Fitting a helical minibinder to a CesT family chaperone

How can a small helical protein cover a patch of largely nonpolar strands while also satisfying the hydroxyl groups among them and the charged, mostly acidic loops around them? That is the problem posed by this site on a Tir chaperone protein (CesT) family protein from Desulfovibrionales.

The target sequence, possibly a single domain of the protein, is: MDIMHNAQAIMDYINTAISGDGLKLDENGVASLTIEEDIVCLFCVLEAEKMLVATLYLGRINQSDSNLLYEMMCGNYMGAYTAGGTLGIDSEEGLVALHQHFPLPVDEPAWIEEPLSALIGAARYWRDKLSASVSGVGETAHVSAAEAMLRV

The starting binder, 70 residues long, is: GLSFSETLRLMAEEFREAIANGGSLEELLVLNFKMNLFASEKILAGEATAEDEEEFRQVKRELWREYYDQ

The two are predicted to dock like this:
């Protein structure tokens, strides 16, 4: 089975499931969309490796936030909080993403739904954690937000 | 073919053009991913010098600063 055709069939399936048409692999085997207004999902076909990589951008982290960095490393341990994926940080700007590799070809494109949904669930968890860290007022109720948001 | 530096320069120009044209964060993250894929392939194959790696980090930092400073 043609790996690129198989991957595009997966993109077509996802498009149908979300009632969209934005996922089309470009000449480099890359497609993307944004979900929930702020999670950028990027898909890349590694044709030689016969893999589909899903990468979900979650937000930014300050490199000096050692407590959150430690939590991310703990979350990666054995895939415990990543749905089997991997958290990573890109560049000095602290771009945080969660990514996973899915073997190709698949017999049925719908097989991607369960593991991808689990990955997105993990992405929501870490996005919310990143957002709360920046604001300092996440889950602590709305007592004096201005005074609390600088606590790290 | 093109050297590491020449390819990086072309990719950086594409990124800057996207910034100038009002490109979305999604578009820039796609370009960023392609740069990472290129650089990682060369580094892991032993085809990038330490100078290439430092240049890659510096270019990436400059590009994202240009985006966020707008």
């Amino acid at each position: 089975m043609d790996i690129m055709h198989n991957a595009q069939a997966i993109m077509d399936y996802i498009n149908t499931a979300i009632s969209g048409d934005g996922l089309k692999l470009d000449e480099n085997g890359v497609a993307s969309l944004t979900i929930e207004e702020d999670i950028v999902c990027l898909f890349c076909v590694l044709e030689a490796e016969k893999m589909l990589v899903a990468t979900l951008y979650l937000g930014r982290i300050n490199q000096s936030d050692s407590n959150l960095l430690y939590e991310m490393m703990c979350g990666n341990y054995m895939g415990a909080y990543t749905a089997g994926g991997t958290l990573g940080i890109d560049s000095e700007e602290g771009l945080v993403a969660l990514h996973q590799h899915f073997p190709l070809p698949v017999d049925e494109p719908a097989w991607i739904e369960e593991p991808l949904s689990a990955l997105i669930g993990a992405a929501r968890y870490w996005r919310d954690k990143l957002s709360a860290s920046v604001s300092g007022v996440g889950e602590t109720a709305h007592v004096s937000a201005a005074e609390a948001m600088l606590r790290v | 073919g093109l050297s590491f530096s020449e390819t990086l320069r072309l990719m950086a120009e594409e990124f800057r053009e996207a910034i100038a044209n009002g490109g979305s964060l999604e578009e820039l993250l796609v370009l960023n991913f392609k740069m990472n894929l290129f650089a990682s392939e060369k580094i892991l194959a032993g085809e990038a010098t330490a100078e290439d790696e430092e240049e890659f980090r510096q270019v990436k930092r400059e590009l994202w600063r240009e985006y966020y400073d707008q």

Every structure and binding outcome here comes from computational prediction rather than measurement. The binder meets the target with its second and third helices, and each round makes substitutions in the running best, initially the starting binder.

What happens with serine in place of Phe33, tyrosine in place of Leu37 and arginine in place of Tyr68? On the second helix, Phe33 lies against target Leu42 and Cys44, and Leu37 against target Leu46; on the third, Tyr68 rests on target Arg60. Predicted binding is reduced, and no reliable pose emerges. Lost nonpolar contact and repulsion between arginines are both plausible causes, but this round cannot separate them.

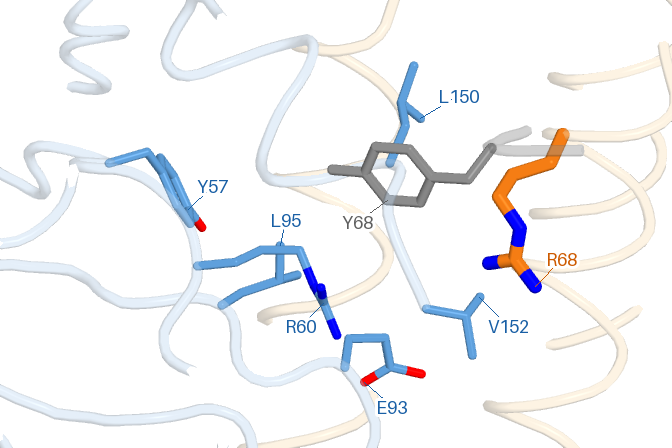
Arginine (new, orange) in place of Tyr68 (old, gray), with target residues in blue, including Arg60, Glu93 and Leu95. The close-ups each come from a single predicted structure, whose polar contacts are dashed; the description keeps to bonds found in a majority of the models.

How does the binder respond to glutamate in place of Leu10, histidine in place of Asn36 and glutamine in place of Glu55? Only Asn36, on the second helix, steadily touches the target, hydrogen bonding to its Asp90. Predicted binding is unchanged, so the starting binder stays. None of the new residues makes a lasting contact, and binder Leu25 leaves target Tyr57. The Asn36 hydrogen bond appears dispensable.

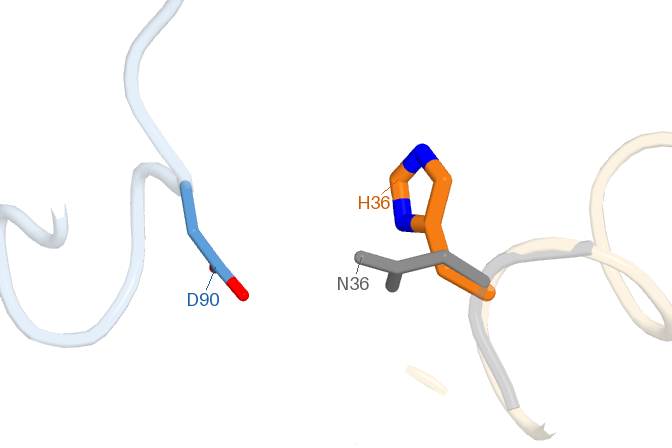
Histidine in place of Asn36, with target Asp90.

What about aspartate in place of Asn36, exchanging the amide that bonds to target Asp90 for an acid? Predicted binding is again unchanged, and the substitution is set aside. Asp36 sits near the like charge of target Asp90, while binder Leu25 and Arg61 lose packing. New contacts, from Glu26 to the backbone of target Leu33 and from Phe33 to target Val30, may compensate.

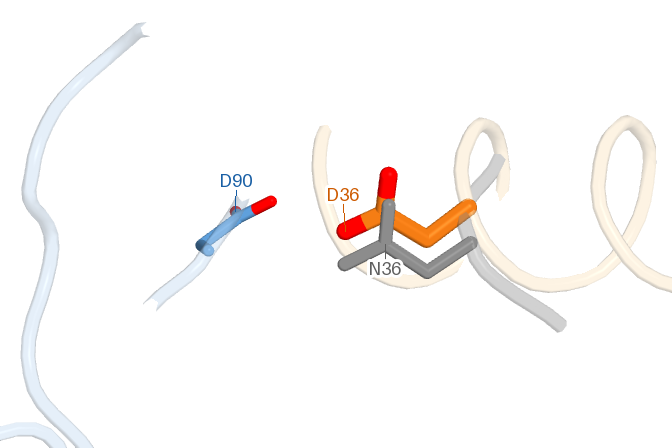
Aspartate in place of Asn36, with target Asp90.

What follows from lysine in place of Glu26? This second-helix glutamate hydrogen bonds to target Ser32 and Thr34, including the latter's backbone, and lies against target Ser32, Leu33 and Val40. The substitution reduces predicted binding and leaves the binder's placement uncertain. A carboxylate can accept hydrogen bonds from hydroxyls and backbone amides, whereas charged lysine only donates them, which probably explains the loss.

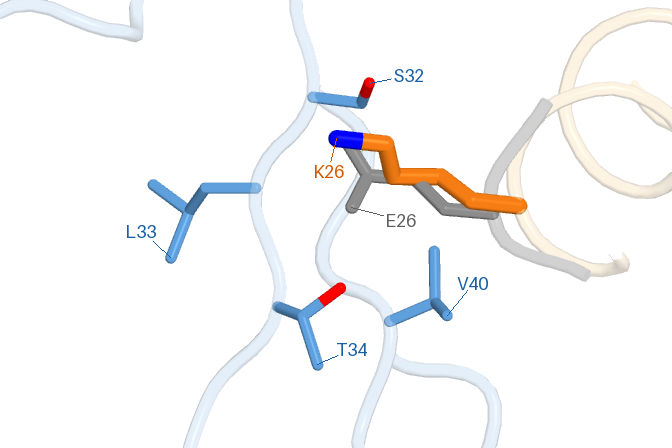
Lysine in place of Glu26, with target Ser32, Leu33, Thr34 and Val40.

How do leucine in place of Glu26 and tyrosine in place of Leu37 fare? The glutamate bonds to target Ser32 and Thr34, and Leu37 covers target Leu46. Predicted binding is reduced, with no dependable pose. A leucine side chain cannot make the glutamate's hydrogen bonds, though the bulkier tyrosine may also contribute.

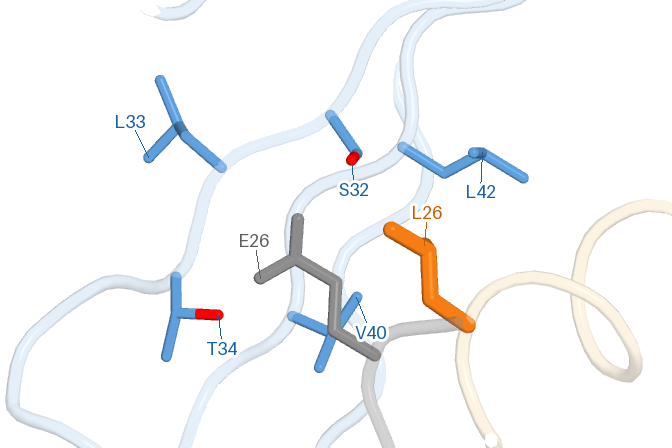
Leucine in place of Glu26, with target Ser32, Leu33, Thr34, Val40 and Leu42.

What comes of proline in place of Leu29, methionine in place of Asn32 and phenylalanine in place of Tyr68? On the second helix, Leu29 nestles against target Val40 and Tyr57, and Asn32 hydrogen bonds to target Asp90; Tyr68 meets target Arg60. Predicted binding is greatly reduced, and the complex cannot be modelled with confidence. Proline is the natural suspect because it interrupts a helix's backbone hydrogen bonds, but its effect is not isolated.

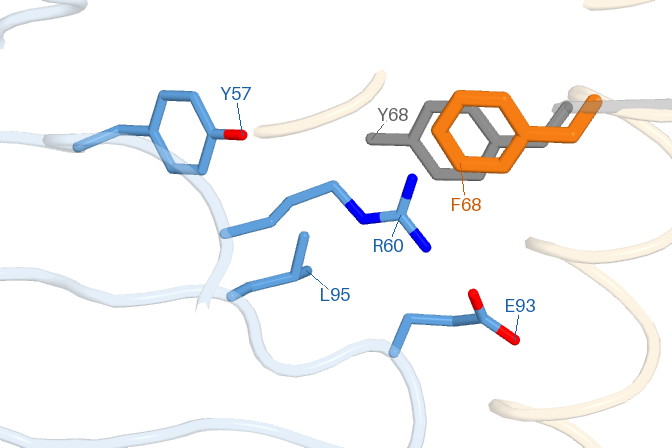
Phenylalanine in place of Tyr68, overlaid on the earlier design's pose, with target Tyr57, Arg60, Glu93 and Leu95.

What is the effect of phenylalanine in place of Leu29 and methionine in place of binder Val30? The leucine touches target Val40 and Tyr57, and the valine target Leu42. The pair sharply reduces predicted binding, giving no trustworthy pose. Both replacements are nonpolar but larger, suggesting that shape matters here as well as hydrophobicity.

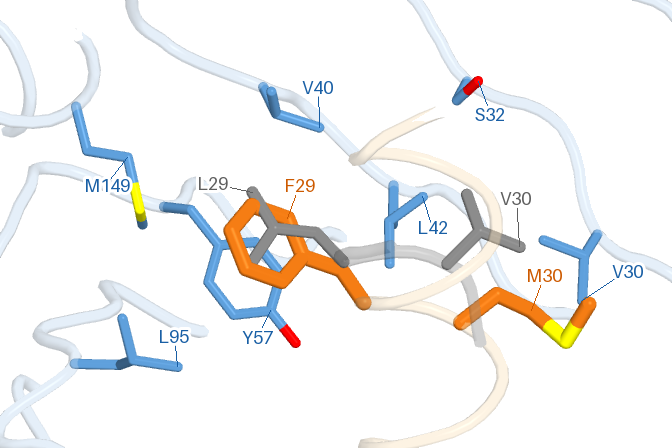
Phenylalanine in place of Leu29 and methionine in place of binder Val30, with target residues including Val40, Leu42 and Tyr57.

What if the binder has leucine in place of Glu26, threonine in place of Val30 and tyrosine in place of Phe33? Glu26 bonds to target Ser32 and Thr34, the other two share target Leu42, and Phe33 also reaches target Cys44. Predicted binding is greatly reduced, with no convincing arrangement of the partners. Removing a hydrogen bond acceptor while adding hydroxyls over a nonpolar patch may mismatch both surfaces.

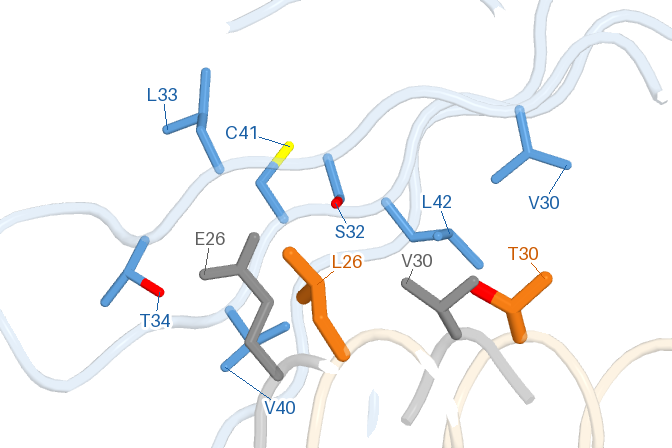
Leucine in place of Glu26 and threonine in place of binder Val30, with target residues including Ser32, Thr34 and Leu42.

Where do valine in place of Leu29, tyrosine in place of Lys34 and glutamate in place of Tyr68 lead? Leu29 contacts target Val40 and Tyr57, Lys34 forms a salt bridge with target Asp26 and leans on target Val30, and Tyr68 touches target Arg60. Predicted binding is reduced and the pose is uncertain, so the starting binder remains the running best. The missing positive charge or valine's shorter reach could be responsible.

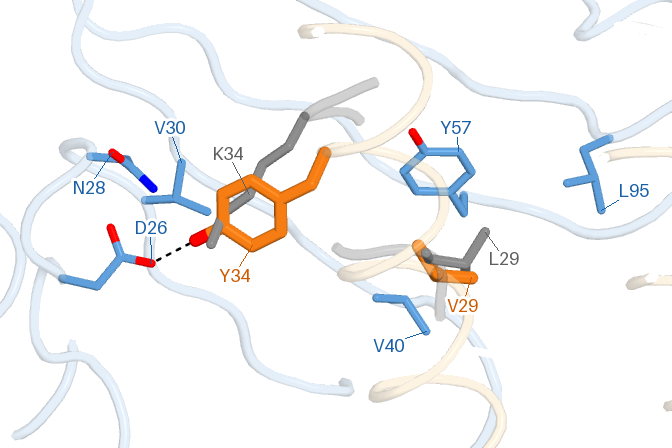
Tyrosine in place of Lys34 and valine in place of Leu29, with target residues including Asp26, Val40 and Tyr57.

What does arginine in place of Leu44 do, at a second-helix position with no steady target contact? It improves predicted binding and enters the running best. Arg44 makes no lasting contact either, and Leu25 comes off target Tyr57, so the contacts do not explain the gain. A positive charge may simply suit the surroundings of this acidic target.

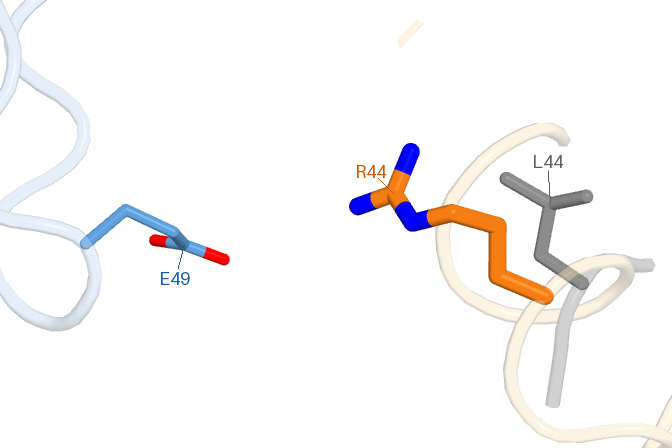
Arginine in place of Leu44, with target Glu49.

How does this design take threonine in place of binder Val30, histidine in place of Arg44 and arginine in place of Trp64? The valine touches target Leu42, Arg44 has no steady partner, and Trp64, on the third helix, lies across target Glu93 and Leu95. Predicted binding is greatly reduced. The binder shifts: Thr30 hydrogen bonds to target Ser32, Arg64 meets target Leu150, and Asn32, Asn36 and Lys60 all lose target Asp90. The valine, the tryptophan or both probably help hold the original alignment, though losing Arg44 may also count.

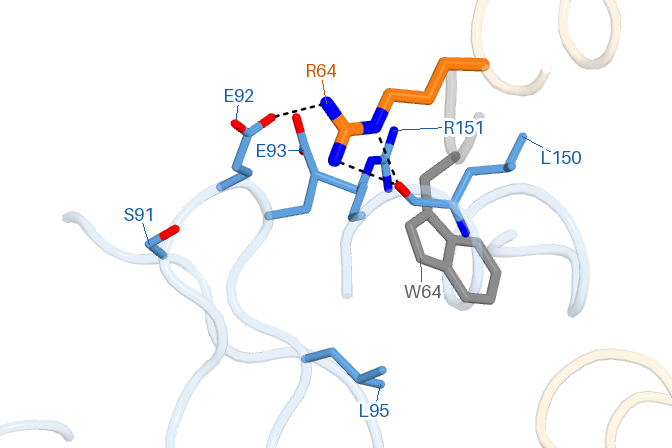
Arginine in place of Trp64, with target residues including Glu93, Leu95 and Leu150.

What results from arginine in place of Ala39, another second-helix residue without a steady target partner? Predicted binding is unchanged, and alanine stays. Arg39 finds no partner, while Lys60 gains packing against target Glu92 and Arg61 loses its salt bridge to that residue. Added positive charge apparently does not help everywhere.

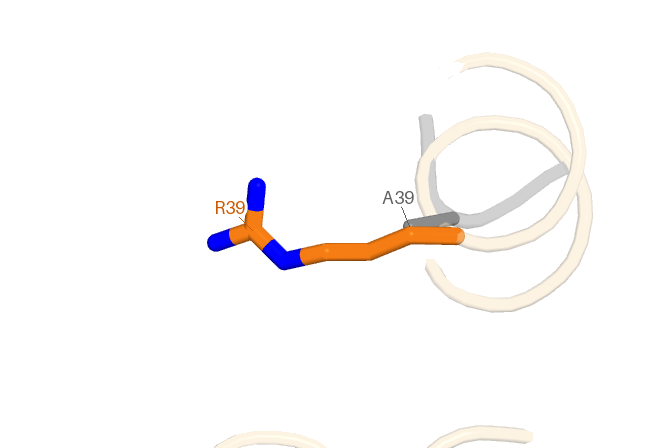
Arginine in place of Ala39, with no target residue near enough to draw.

What about leucine in place of Glu66 and aspartate in place of Tyr68, both on the third helix? Glu66 has no regular target contact, and Tyr68 rests against target Arg60. Predicted binding is improved, and both substitutions are carried forward. Asp68 forms a salt bridge with target Arg60, while Leu66 stays out of contact. The charge pair is the likelier cause, though it is not tested alone. The earlier glutamate here came with substitutions that could have masked any benefit.

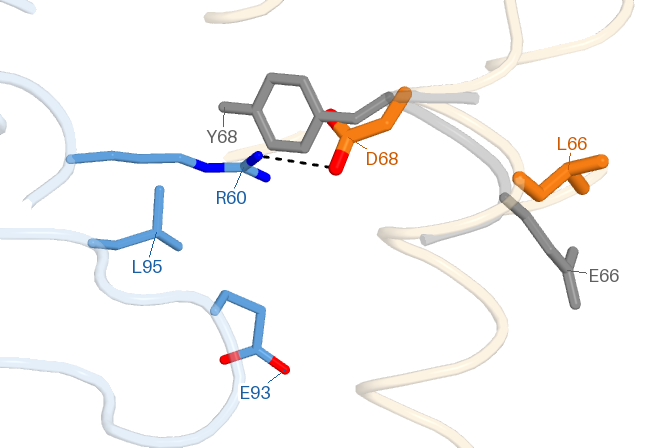
Aspartate in place of Tyr68 and leucine in place of Glu66, with target Arg60, Glu93 and Leu95.

How does arginine in place of Ala39 fare in this running best, where the alanine still lacks a target contact? It leaves predicted binding unchanged and is not kept. Arg39 again engages nothing, the probable reason. Elsewhere Lys34 loses its hydrogen bond and packing with target Asn28, and Asp68 approaches the like charge of target Glu93.

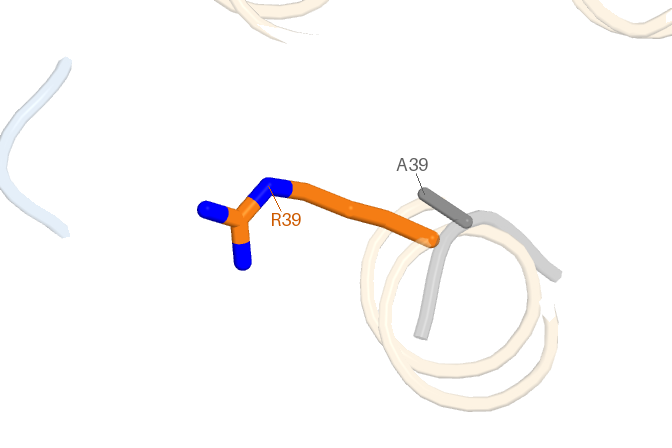
Arginine in place of Ala39, with the target too distant to be drawn.

What happens with valine in place of Ile19, on the first helix, and alanine in place of Arg65, on the third? Neither original residue consistently touches the target. Predicted binding is unchanged, and the running best stands. The smaller replacements make no steady contacts either, suggesting that the interface depends little on these positions.

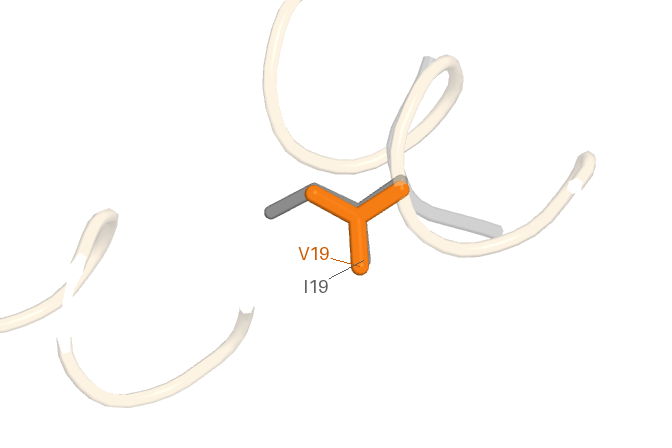
Valine in place of Ile19, with no target residue within drawing range.

What comes of isoleucine in place of Leu28, aspartate in place of Asn36 and glutamine in place of Glu41? Of these second-helix residues, only Asn36 has a steady contact, its hydrogen bond to target Asp90. Together they improve predicted binding, and all three are kept. Ile28 has no target partner, Asp36 lies near the like charge of target Asp90, and Gln41 grazes target Leu46. Asn32 switches its hydrogen bond from target Asp90 to target Tyr57, and Phe33 gains contact with target Thr55 and Tyr57. This fuller fit against the strands may explain the gain, but no single substitution earns the credit; aspartate alone was neutral in the starting binder.

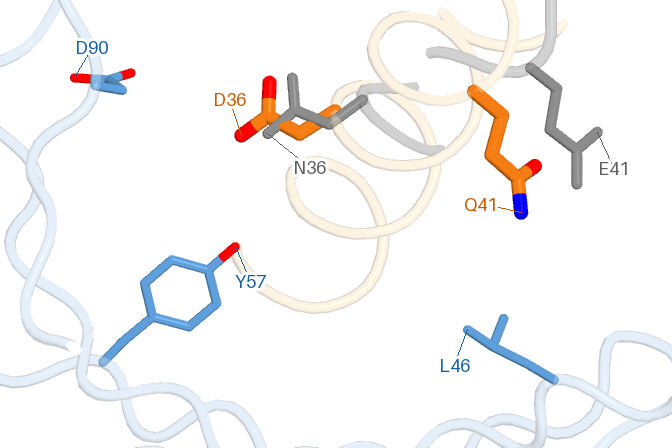
Aspartate in place of Asn36 and glutamine in place of Glu41, with target Leu46, Tyr57 and Asp90.

What does isoleucine in place of Glu26 do? The glutamate still hydrogen bonds to target Ser32 and Thr34 and lies against target Leu33 and Val40. Predicted binding is greatly reduced. Ile26 retains only the contact with target Val40. As with lysine and leucine, the likely problem is a side chain unable to accept hydrogen bonds.

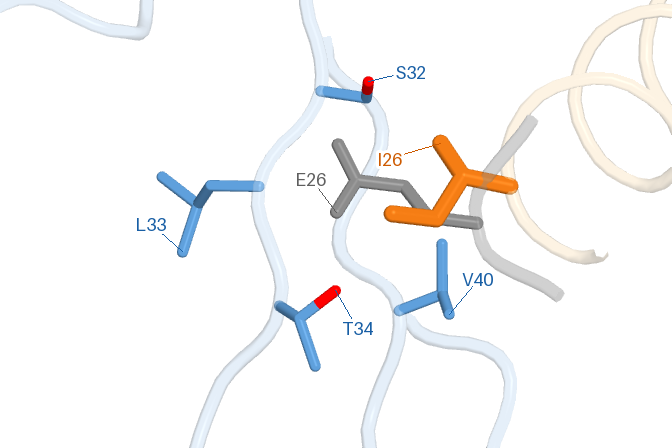
Isoleucine in place of Glu26, with target Ser32, Leu33, Thr34 and Val40.

The best design overall differs from the start by Ile28, Asp36, Gln41, Arg44, Leu66 and Asp68. Its predicted binding is greatly improved, and its interface is modelled with confidence. Its sequence is: GLSFSETLRLMAEEFREAIANGGSLEEILVLNFKMDLFASQKIRAGEATAEDEEEFRQVKRELWRLYDDQ

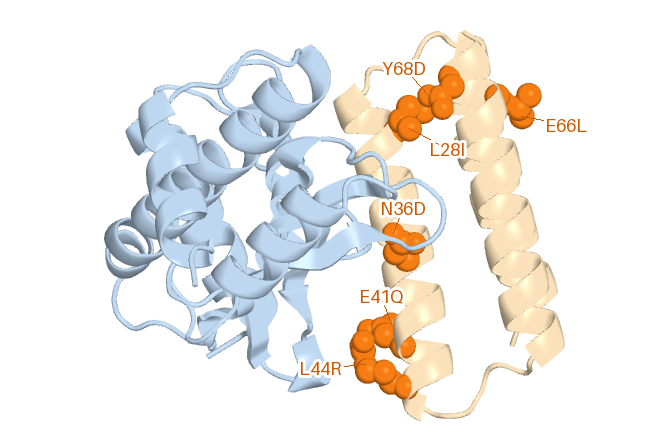
The final complex, with the target pale blue, the binder pale orange and side chains that differ from the start as orange spheres.

What, then, does this target want? Most clearly, the predictions favor glutamate at binder position 26, hydrogen bonding to target Ser32 and Thr34. They also favor nonpolar Leu29, Val30, Phe33 and Leu37 along the second helix, covering target Val40, Leu42, Cys44, Leu46 and Tyr57, and the broad ring of Trp64 over target Leu95, although these positions are tested only in combinations.

Around that core, the favored design pairs Lys34 with target Asp26, Lys60 with target Asp90 and Asp68 with target Arg60. Asn32 hydrogen bonds to target Tyr57, and binder Arg57 and Arg61 lie against target Glu92. Position 36 tolerates several polar side chains, even an acid beside an acid. The predictions argue against lysine or nonpolar residues at position 26 and, less directly, against proline in the second helix, resizing the nonpolar core residues or making them polar.